# A nanobody against an Acinetobacter DUF4241 protein

The target is a DUF4241 domain-containing protein from Acinetobacter, possibly just one domain of it: MNLIEQLGGYERAKDGLHRLKLEKKDLLTCGDFVVVESEIDAALIEYRRQHNIFETDDYIIHDGELKVFAMWSSAVEGCAYIGYAYAENGEMAHKDEFRHATDEEIKAGKRLEVS

The starting nanobody, numbered sequentially along its chain: EVQLVESGGGLVQPGGSLRLSCAASGRTSGILAMAWFRQAPGQEREFVAGIVVRGGRTLYADSVRGRFTNSRDNSKNTLYLQMNSLRAEDTAVYYCAAEVLPPGGTYSPGNVVVYWGQGTLVTVSS

Here is the predicted structure of the unmutated complex.
Amino acid sequence: MNLIEQLGGYERAKDGLHRLKLEKKDLLTCGDFVVVESEIDAALIEYRRQHNIFETDDYIIHDGELKVFAMWSSAVEGCAYIGYAYAENGEMAHKDEFRHATDEEIKAGKRLEVS
Amino acid sequence: EVQLVESGGGLVQPGGSLRLSCAASGRTSGILAMAWFRQAPGQEREFVAGIVVRGGRTLYADSVRGRFTNSRDNSKNTLYLQMNSLRAEDTAVYYCAAEVLPPGGTYSPGNVVVYWGQGTLVTVSS
């Protein structure tokens, strides 16, 4: 059973993380089960990748470039506002035009950001 | 509840410029994004430009990139569209839209409500 399932599902795990941040705690205890905030965050990110769920600030690949998911548009069905990873500009893109970036793609993009 | 009022439309020659304004009023604290759309007769409404409030990201359709500039004032209640190098194909009714999270809501795509302005007509003709 993965961590998200142990925490009662995606939404409950998100709520747990949110509560930890509001209470300024590093640990969540569920009976004998103890989890560090960073472990919940990592598990939520992996869950989003596996289920094709996008949340604000998630790294994505669009047009072969590292970019950032900002939010879904309700004005245009199936489209999202997305930003460039290393600039304050962006564009609107259809859900079929982007995917989650891998850890390796994020690392490669951060090396370019520094230069 | 958000109300949007567009202004600044008019008749202009090709190559000319116009500046559109969209004034937002009401519960503006919940605005997550503001955008310009346009619709020519017989065409579907299309995205032109937008701003996502978080991070201040500006967005442009490819057909207007480099010619149009999107901005918000310091109070974040008015969205502007500076349109330069106008072409006949830019002729349309321009609509302002706001993507708003209702009070007390946690962000999710289903919780965002869109408000539209009445539109302002831009005609580019020689």
């Amino acid at each position: 059973m993965n961590l998200i399932e142990q925490l009662g599902g995606y939404e409950r795990a998100k709520d747990g993380l949110h509560r930890l941040k509001l209470e300024k705690k590093d640990l969540l205890t569920c009976g004998d089960f103890v989890v560090v905030e960073s472990e919940i965050d990592a598990a939520l990110i992996e869950y989003r990748r596996q289920h094709n769920i996008f949340e604000t600030d998630d790294y994505i690949i669009h047009d072969g470039e590292l970019k950032v998911f900002a939010m879904w548009s309700s004005a245009v069905e199936g489209c999202a506002y997305i930003g460039y990873a290393y600039a304050e500009n962006g564009e609107m893109a259809h859900k079929d035009e982007f995917r989650h970036a891998t850890d390796e793609e994020i690392k490669a993009g951060k090396r370019l950001e520094v230069s | 509840e958000v109300q949007l009022v567009e202004s600044g439309g008019g008749l202009v020659q090709p190559g000319g410029s116009l500046r559109l304004s969209c004034a937002a009023s009401g519960r503006t604290s919940g605005i997550l994004a503001m955008a310009w759309f346009r619709q020519a007769p017989g065409q579907e409404r299309e995205f032109v430009a937008g701003i996502v409030v978080r991070g201040g990201r500006t967005l442009y359709a490819d057909s207007v990139r480099g010619r149009f500039t999107n901005s918000r004032d310091n109070s974040k209640n008015t969205l502007y569209l500076q349109m330069n190098s106008l072409r006949a194909e830019d002729t349309a009714v321009y609509y302002c839209a706001a993507e708003v999270l209702p009070p007390g809501g946690t962000y999710s795509p289903g919780n965002v409500v869109v408000y539209w302005g009445q539109g302002t007509l831009v005609t580019v003709s020689s």

Every structure and binding effect described here is a computed prediction, and none has been measured.

## The CDR2 and CDR3 contacts

The first mutant changes R to I at position 57 and L to A at 59, both in the binder's CDR2, and E to K at 99 in CDR3. It is predicted to bind worse. Binder R57 originally hydrogen-bonds to the backbone of target Y84 and A87, L59 rests on target Y81, G90 and E91, and E99 hydrogen-bonds to target S73, S74 and Y81. Lysine cannot accept hydrogen bonds as glutamate does, but with three changes and no reliable pose, the cause stays open.

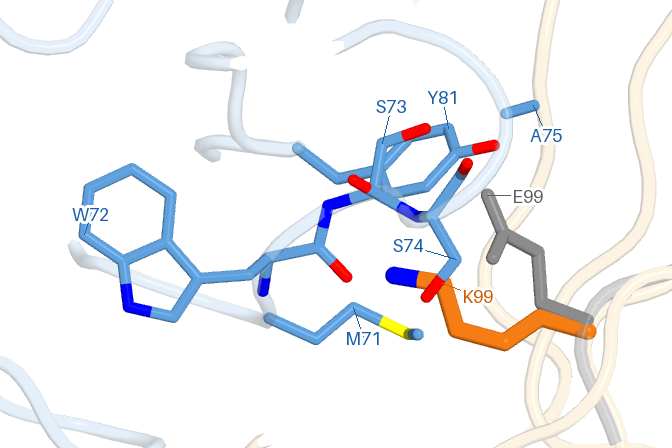
E to K at position 99 on the parent's pose, near target S73, S74 and Y81, with the old side chain gray, the new one orange and target residues blue. Here and below, any dashes link polar atoms that lie close in one sampled model; the text follows the consensus of the predictions, so the two can differ.

With V to G at position 112 in CDR3, predicted affinity rises. Both residues hydrogen-bond to target S74 through their backbone, so that bond needs no side chain. The pose shifts: binder A35 and F47 replace A33 and V52 against target Y81, and binder R54 loses its salt bridge to target D57. Glycine's flexibility may let the loop settle more comfortably. This becomes the parent sequence.

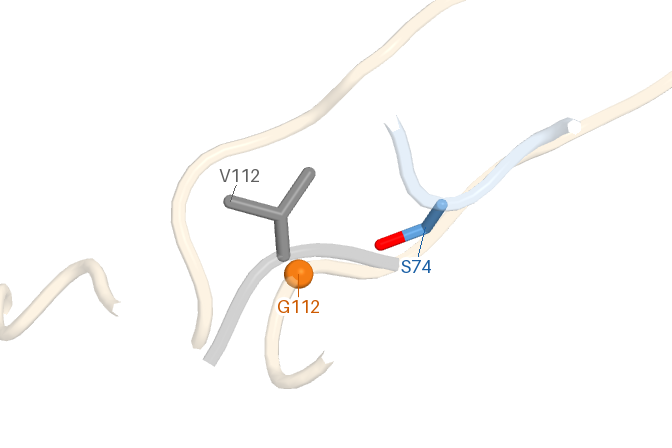
V to G at position 112 beside target S74, with the earlier binder laid onto the new pose.

Combining R to S at position 57, T to V at 58 and V to I at 113 makes predicted binding much weaker, and the complex cannot be placed reliably. In the parent, binder R57 now forms a salt bridge with target D57 and bonds to the Y84 backbone, T58 hydrogen-bonds to target E88, and V113 only grazes target S74. Serine lacks arginine's reach and valine lacks threonine's hydroxyl, so either CDR2 change could contribute.

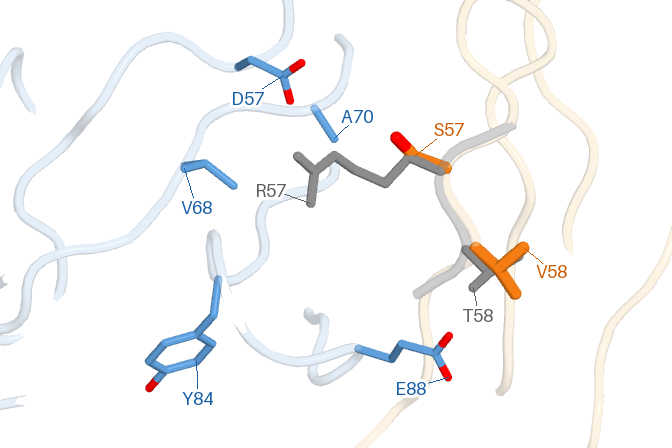
R to S at position 57 and T to V at 58 on the parent's pose, near target D57, Y84 and E88.

Changing P to W at position 109 in CDR3 is predicted to impair binding severely. The proline lies against target W72, while the mutant has no dependable pose. Proline offers a compact nonpolar ring and restrains the backbone, so tryptophan may both crowd the site and loosen the loop.

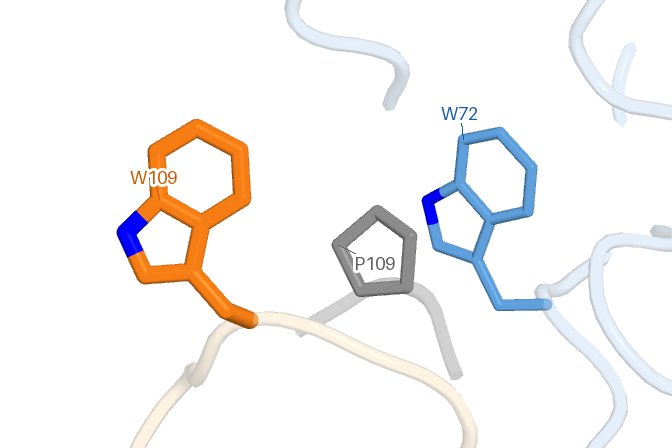
P to W at position 109 on the parent's pose, beside target W72.

L to T at position 59 leaves predicted binding about the same. The leucine touches only target G90, whereas threonine also reaches Y81 and E91. Elsewhere, binder A33 and V52 return to target Y81, but A35 leaves it and R57 loses its salt bridge. Gains and losses seem to cancel, and the parent is kept.

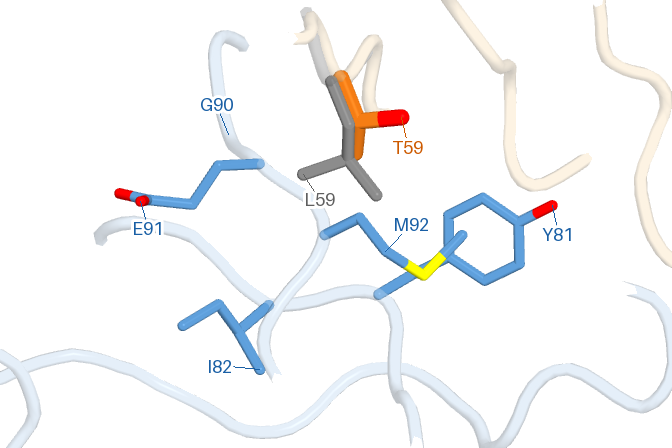
L to T at position 59 near target Y81, G90 and E91, with the parent laid onto the new pose.

The next mutant carries R to F at position 57, L to R at 59 and G to H at 112, and is computed to be strongly unfavorable. Its placement is uncertain. Phenylalanine cannot make the polar bonds to target D57 and Y84, arginine brings a long charged chain to target G90, and histidine restores bulk beside target S74. Their effects cannot be separated.

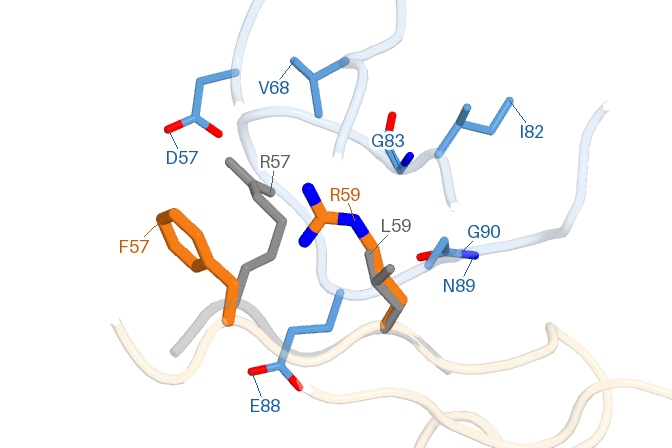
R to F at position 57 and L to R at 59 on the parent's pose, near target D57, E88 and G90.

## The surface around target M71 and its neighbors

Predicted affinity falls sharply with A to S at position 33 in CDR1, T to L at 58 and E to Q at 99. In the parent, binder A33 touches target M71, and E99 hydrogen-bonds to target S73, Y81 and the backbone of S74 and A75. Glutamine keeps the shape but not the charge, which may weaken this network. However, serine also adds polarity beside methionine, leucine cannot bond to target E88, and no clear pose distinguishes these explanations.

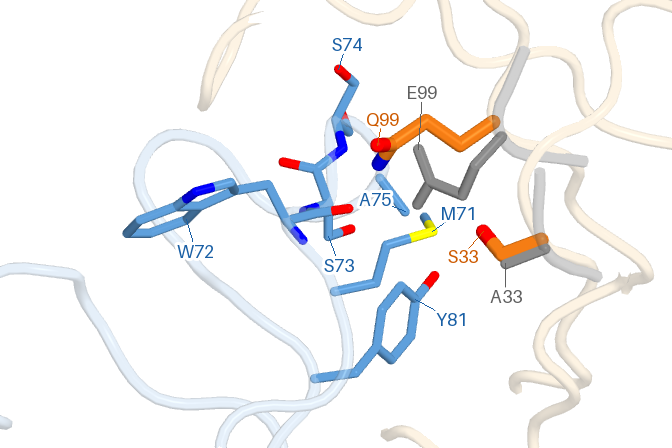
E to Q at position 99 and A to S at 33 on the parent's pose, near target M71, S73 and Y81.

A mutant with A to L at position 33, R to Y at 57 and T to L at 58 is predicted to bind worse, with no trustworthy pose. Leucine may be too large where alanine meets target M71. The CDR2 changes meanwhile remove the charge facing target D57 and the hydroxyl available to target E88.

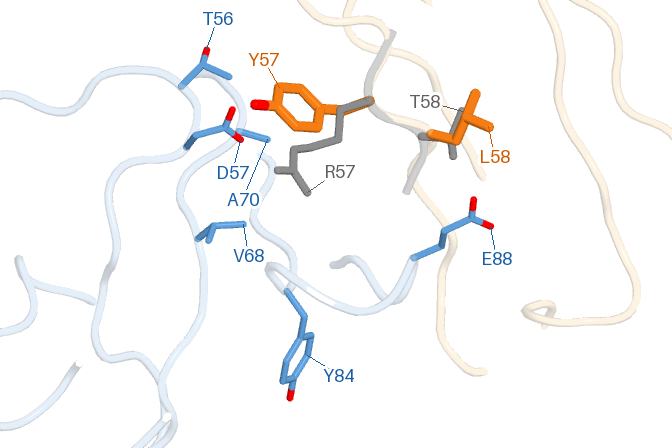
R to Y at position 57 and T to L at 58 on the parent's pose, near target D57, Y84 and E88.

Pairing A to L at position 33 with V to H at 114 in CDR3 gives far weaker predicted binding. Binder A33 and V114 fit against target M71 and the S74–A75 loop, respectively. Both replacements are larger, so crowding is plausible, although the new contacts are unresolved.

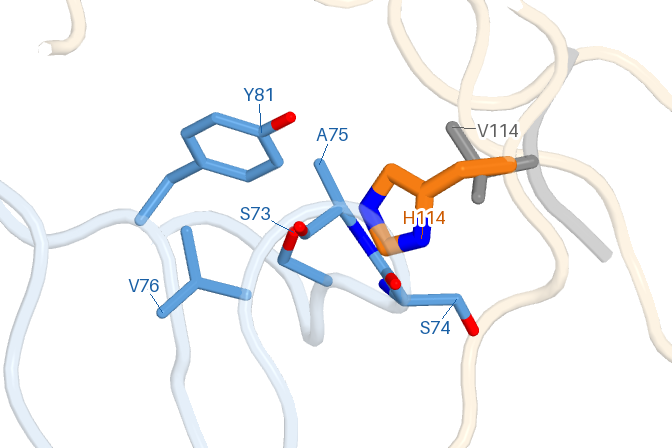
V to H at position 114 on the parent's pose, near target S74, A75 and V76.

## CDR2 and the target stretch from Y81 to E91

On its own, R to S at position 57 is computed to be highly unfavorable, and no convincing pose emerges. Serine is probably too short to reach target D57 and Y84, and offers little surface in exchange. This change alone could account for the drop in the earlier triple mutant containing it.

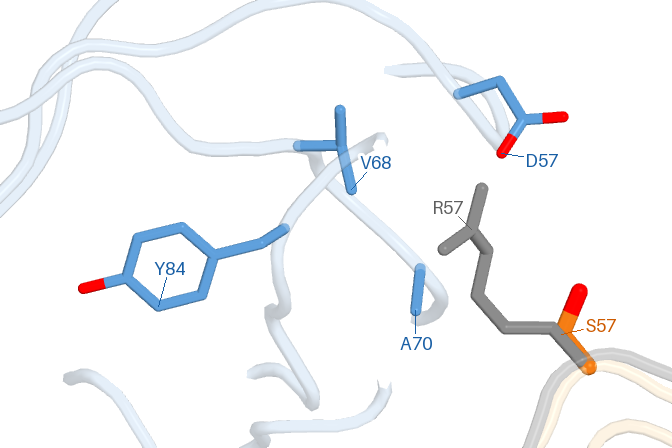
R to S at position 57 on the parent's pose, near target D57 and Y84.

Together, R to K at position 57, L to S at 59 and P to V at 109 are predicted to impair binding greatly. Lysine keeps the charge that faces target D57 but has fewer hydrogen-bonding options. Serine offers less surface to target G90, and valine gives up the ring against target W72. The pose is too uncertain to single out one cause.

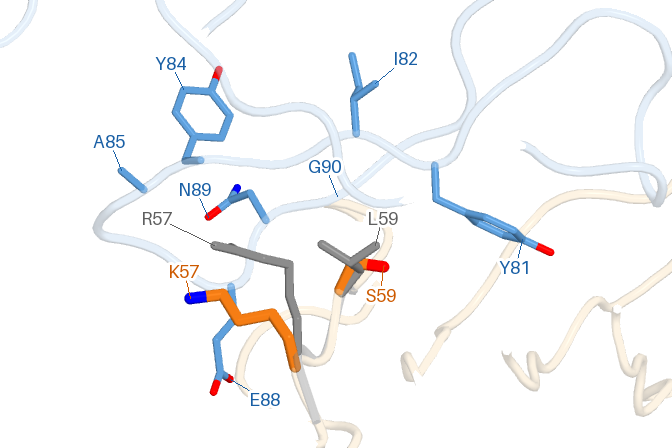
R to K at position 57 and L to S at 59 on the parent's pose, near target Y84, E88 and G90.

With R to L at position 57 and L to T at 59, predicted binding is stronger. The pose shifts, and leucine trades arginine's polar bonds for packing against target I82 and G83. Threonine again spans target Y81, G90 and E91. Since T59 alone was neutral, the gain probably comes from L57 or from the pairing. Position 57 can therefore do without a charge when a nonpolar side chain fits. This is the new parent sequence.

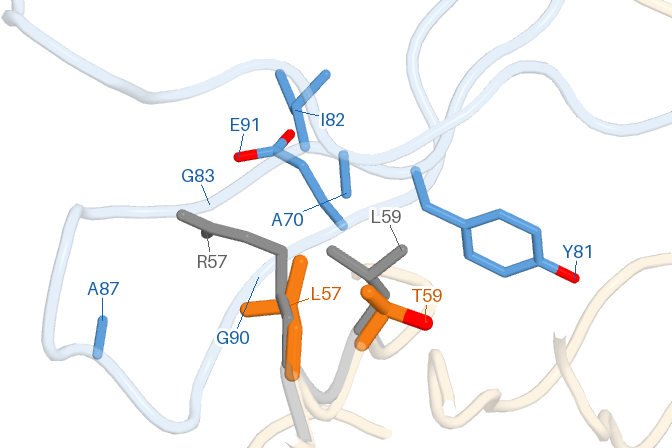
R to L at position 57 and L to T at 59 near target Y81, I82, G83 and G90, with the earlier binder laid onto the new pose.

After T to I at position 59, predicted affinity falls steeply. Isoleucine touches the same target residues, Y81, G90 and E91, but binder F47 leaves target Y81 and binder R54 loses target T56 and D57. The extra bulk or missing hydroxyl may unsettle this pose, though the contacts do not fully explain so large a drop.

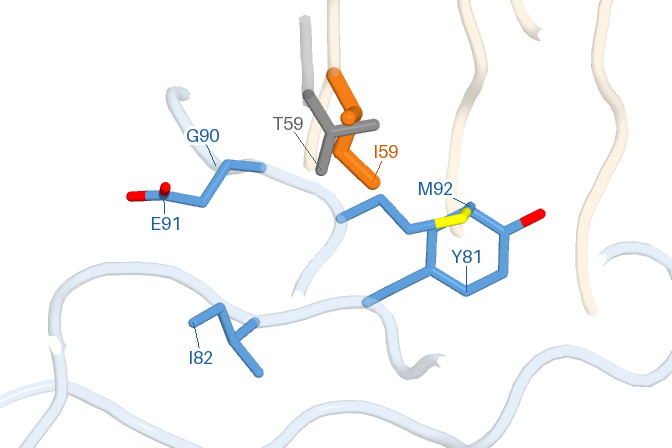
T to I at position 59, near target Y81, G90 and E91.

Changing L to Y at position 57, T to S at 58 and P to S at 109 yields a mutant predicted to bind far worse. Tyrosine may not fit where leucine meets target I82 and G83, and serine lacks proline's ring for target W72. S58 could in principle keep threonine's bonds to the backbone of target E88 and G90, but no credible pose is available to check.

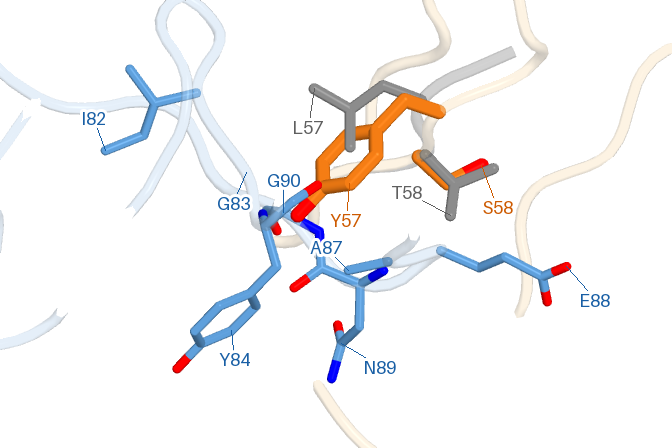
L to Y at position 57 and T to S at 58 on the parent's pose, near target I82, G83, E88 and G90.

The combination of A to V at position 33, T to K at 58 and V to A at 114 is predicted to improve binding. Binder V33 keeps alanine's contacts with target M71 and Y81. K58 makes backbone bonds to target A87 and G90 and adds a salt bridge to target E88. A114 touches only target A75, while binder E99 now also packs against target S74 and A75. The salt bridge is an appealing explanation, but no change was tested alone. All three are kept.

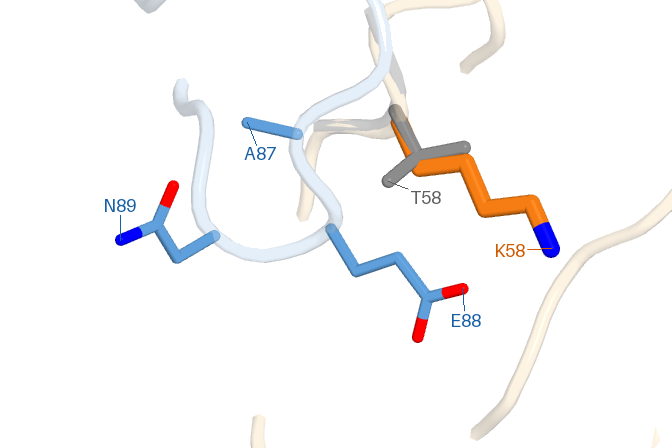
T to K at position 58, beside target A87, E88 and N89.

## The whole interface

This last mutant is the best design, carrying V33, L57, K58, T59, G112 and A114. It is predicted to bind far better than the start, with moderate confidence in the modelled interface.

Its sequence is: EVQLVESGGGLVQPGGSLRLSCAASGRTSGILVMAWFRQAPGQEREFVAGIVVRGGLKTYADSVRGRFTNSRDNSKNTLYLQMNSLRAEDTAVYYCAAEVLPPGGTYSPGNGVAYWGQGTLVTVSS

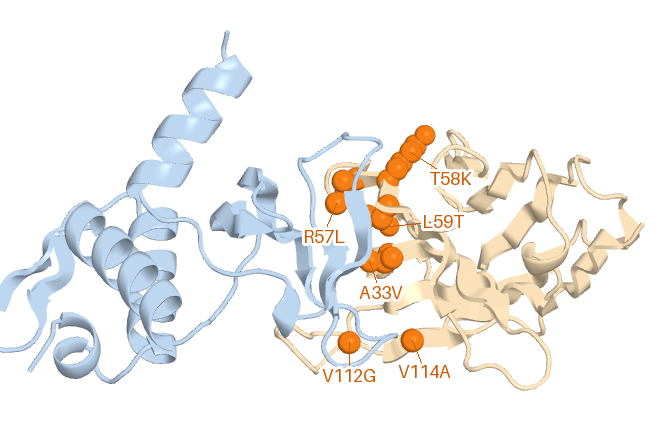
The final complex, with the target pale blue, the binder pale orange and side chains that differ from the start as orange spheres.

The predictions favor a binder that covers target M71 and Y81 with modest nonpolar side chains such as V33 and V52, while CDR2 makes backbone bonds along target Y86 to G90. There they favor leucine at binder position 57 against target I82 and G83, lysine at 58 facing target E88, and threonine at 59. In CDR3, they favor keeping E99 for hydrogen bonds around target S73 and Y81, P109 against target W72, and glycine at 112. A small residue at 114 joins framework F37 and W116 around target A75.

The clearest things to avoid, each predicted to be costly as a single change, are serine at 57, isoleucine at 59 and tryptophan at 109. Replacing E99, putting leucine at 33, or placing aromatic rings at 57, 112 or 114 also accompanies weaker predicted binding, but only in combinations, so those warnings are less certain.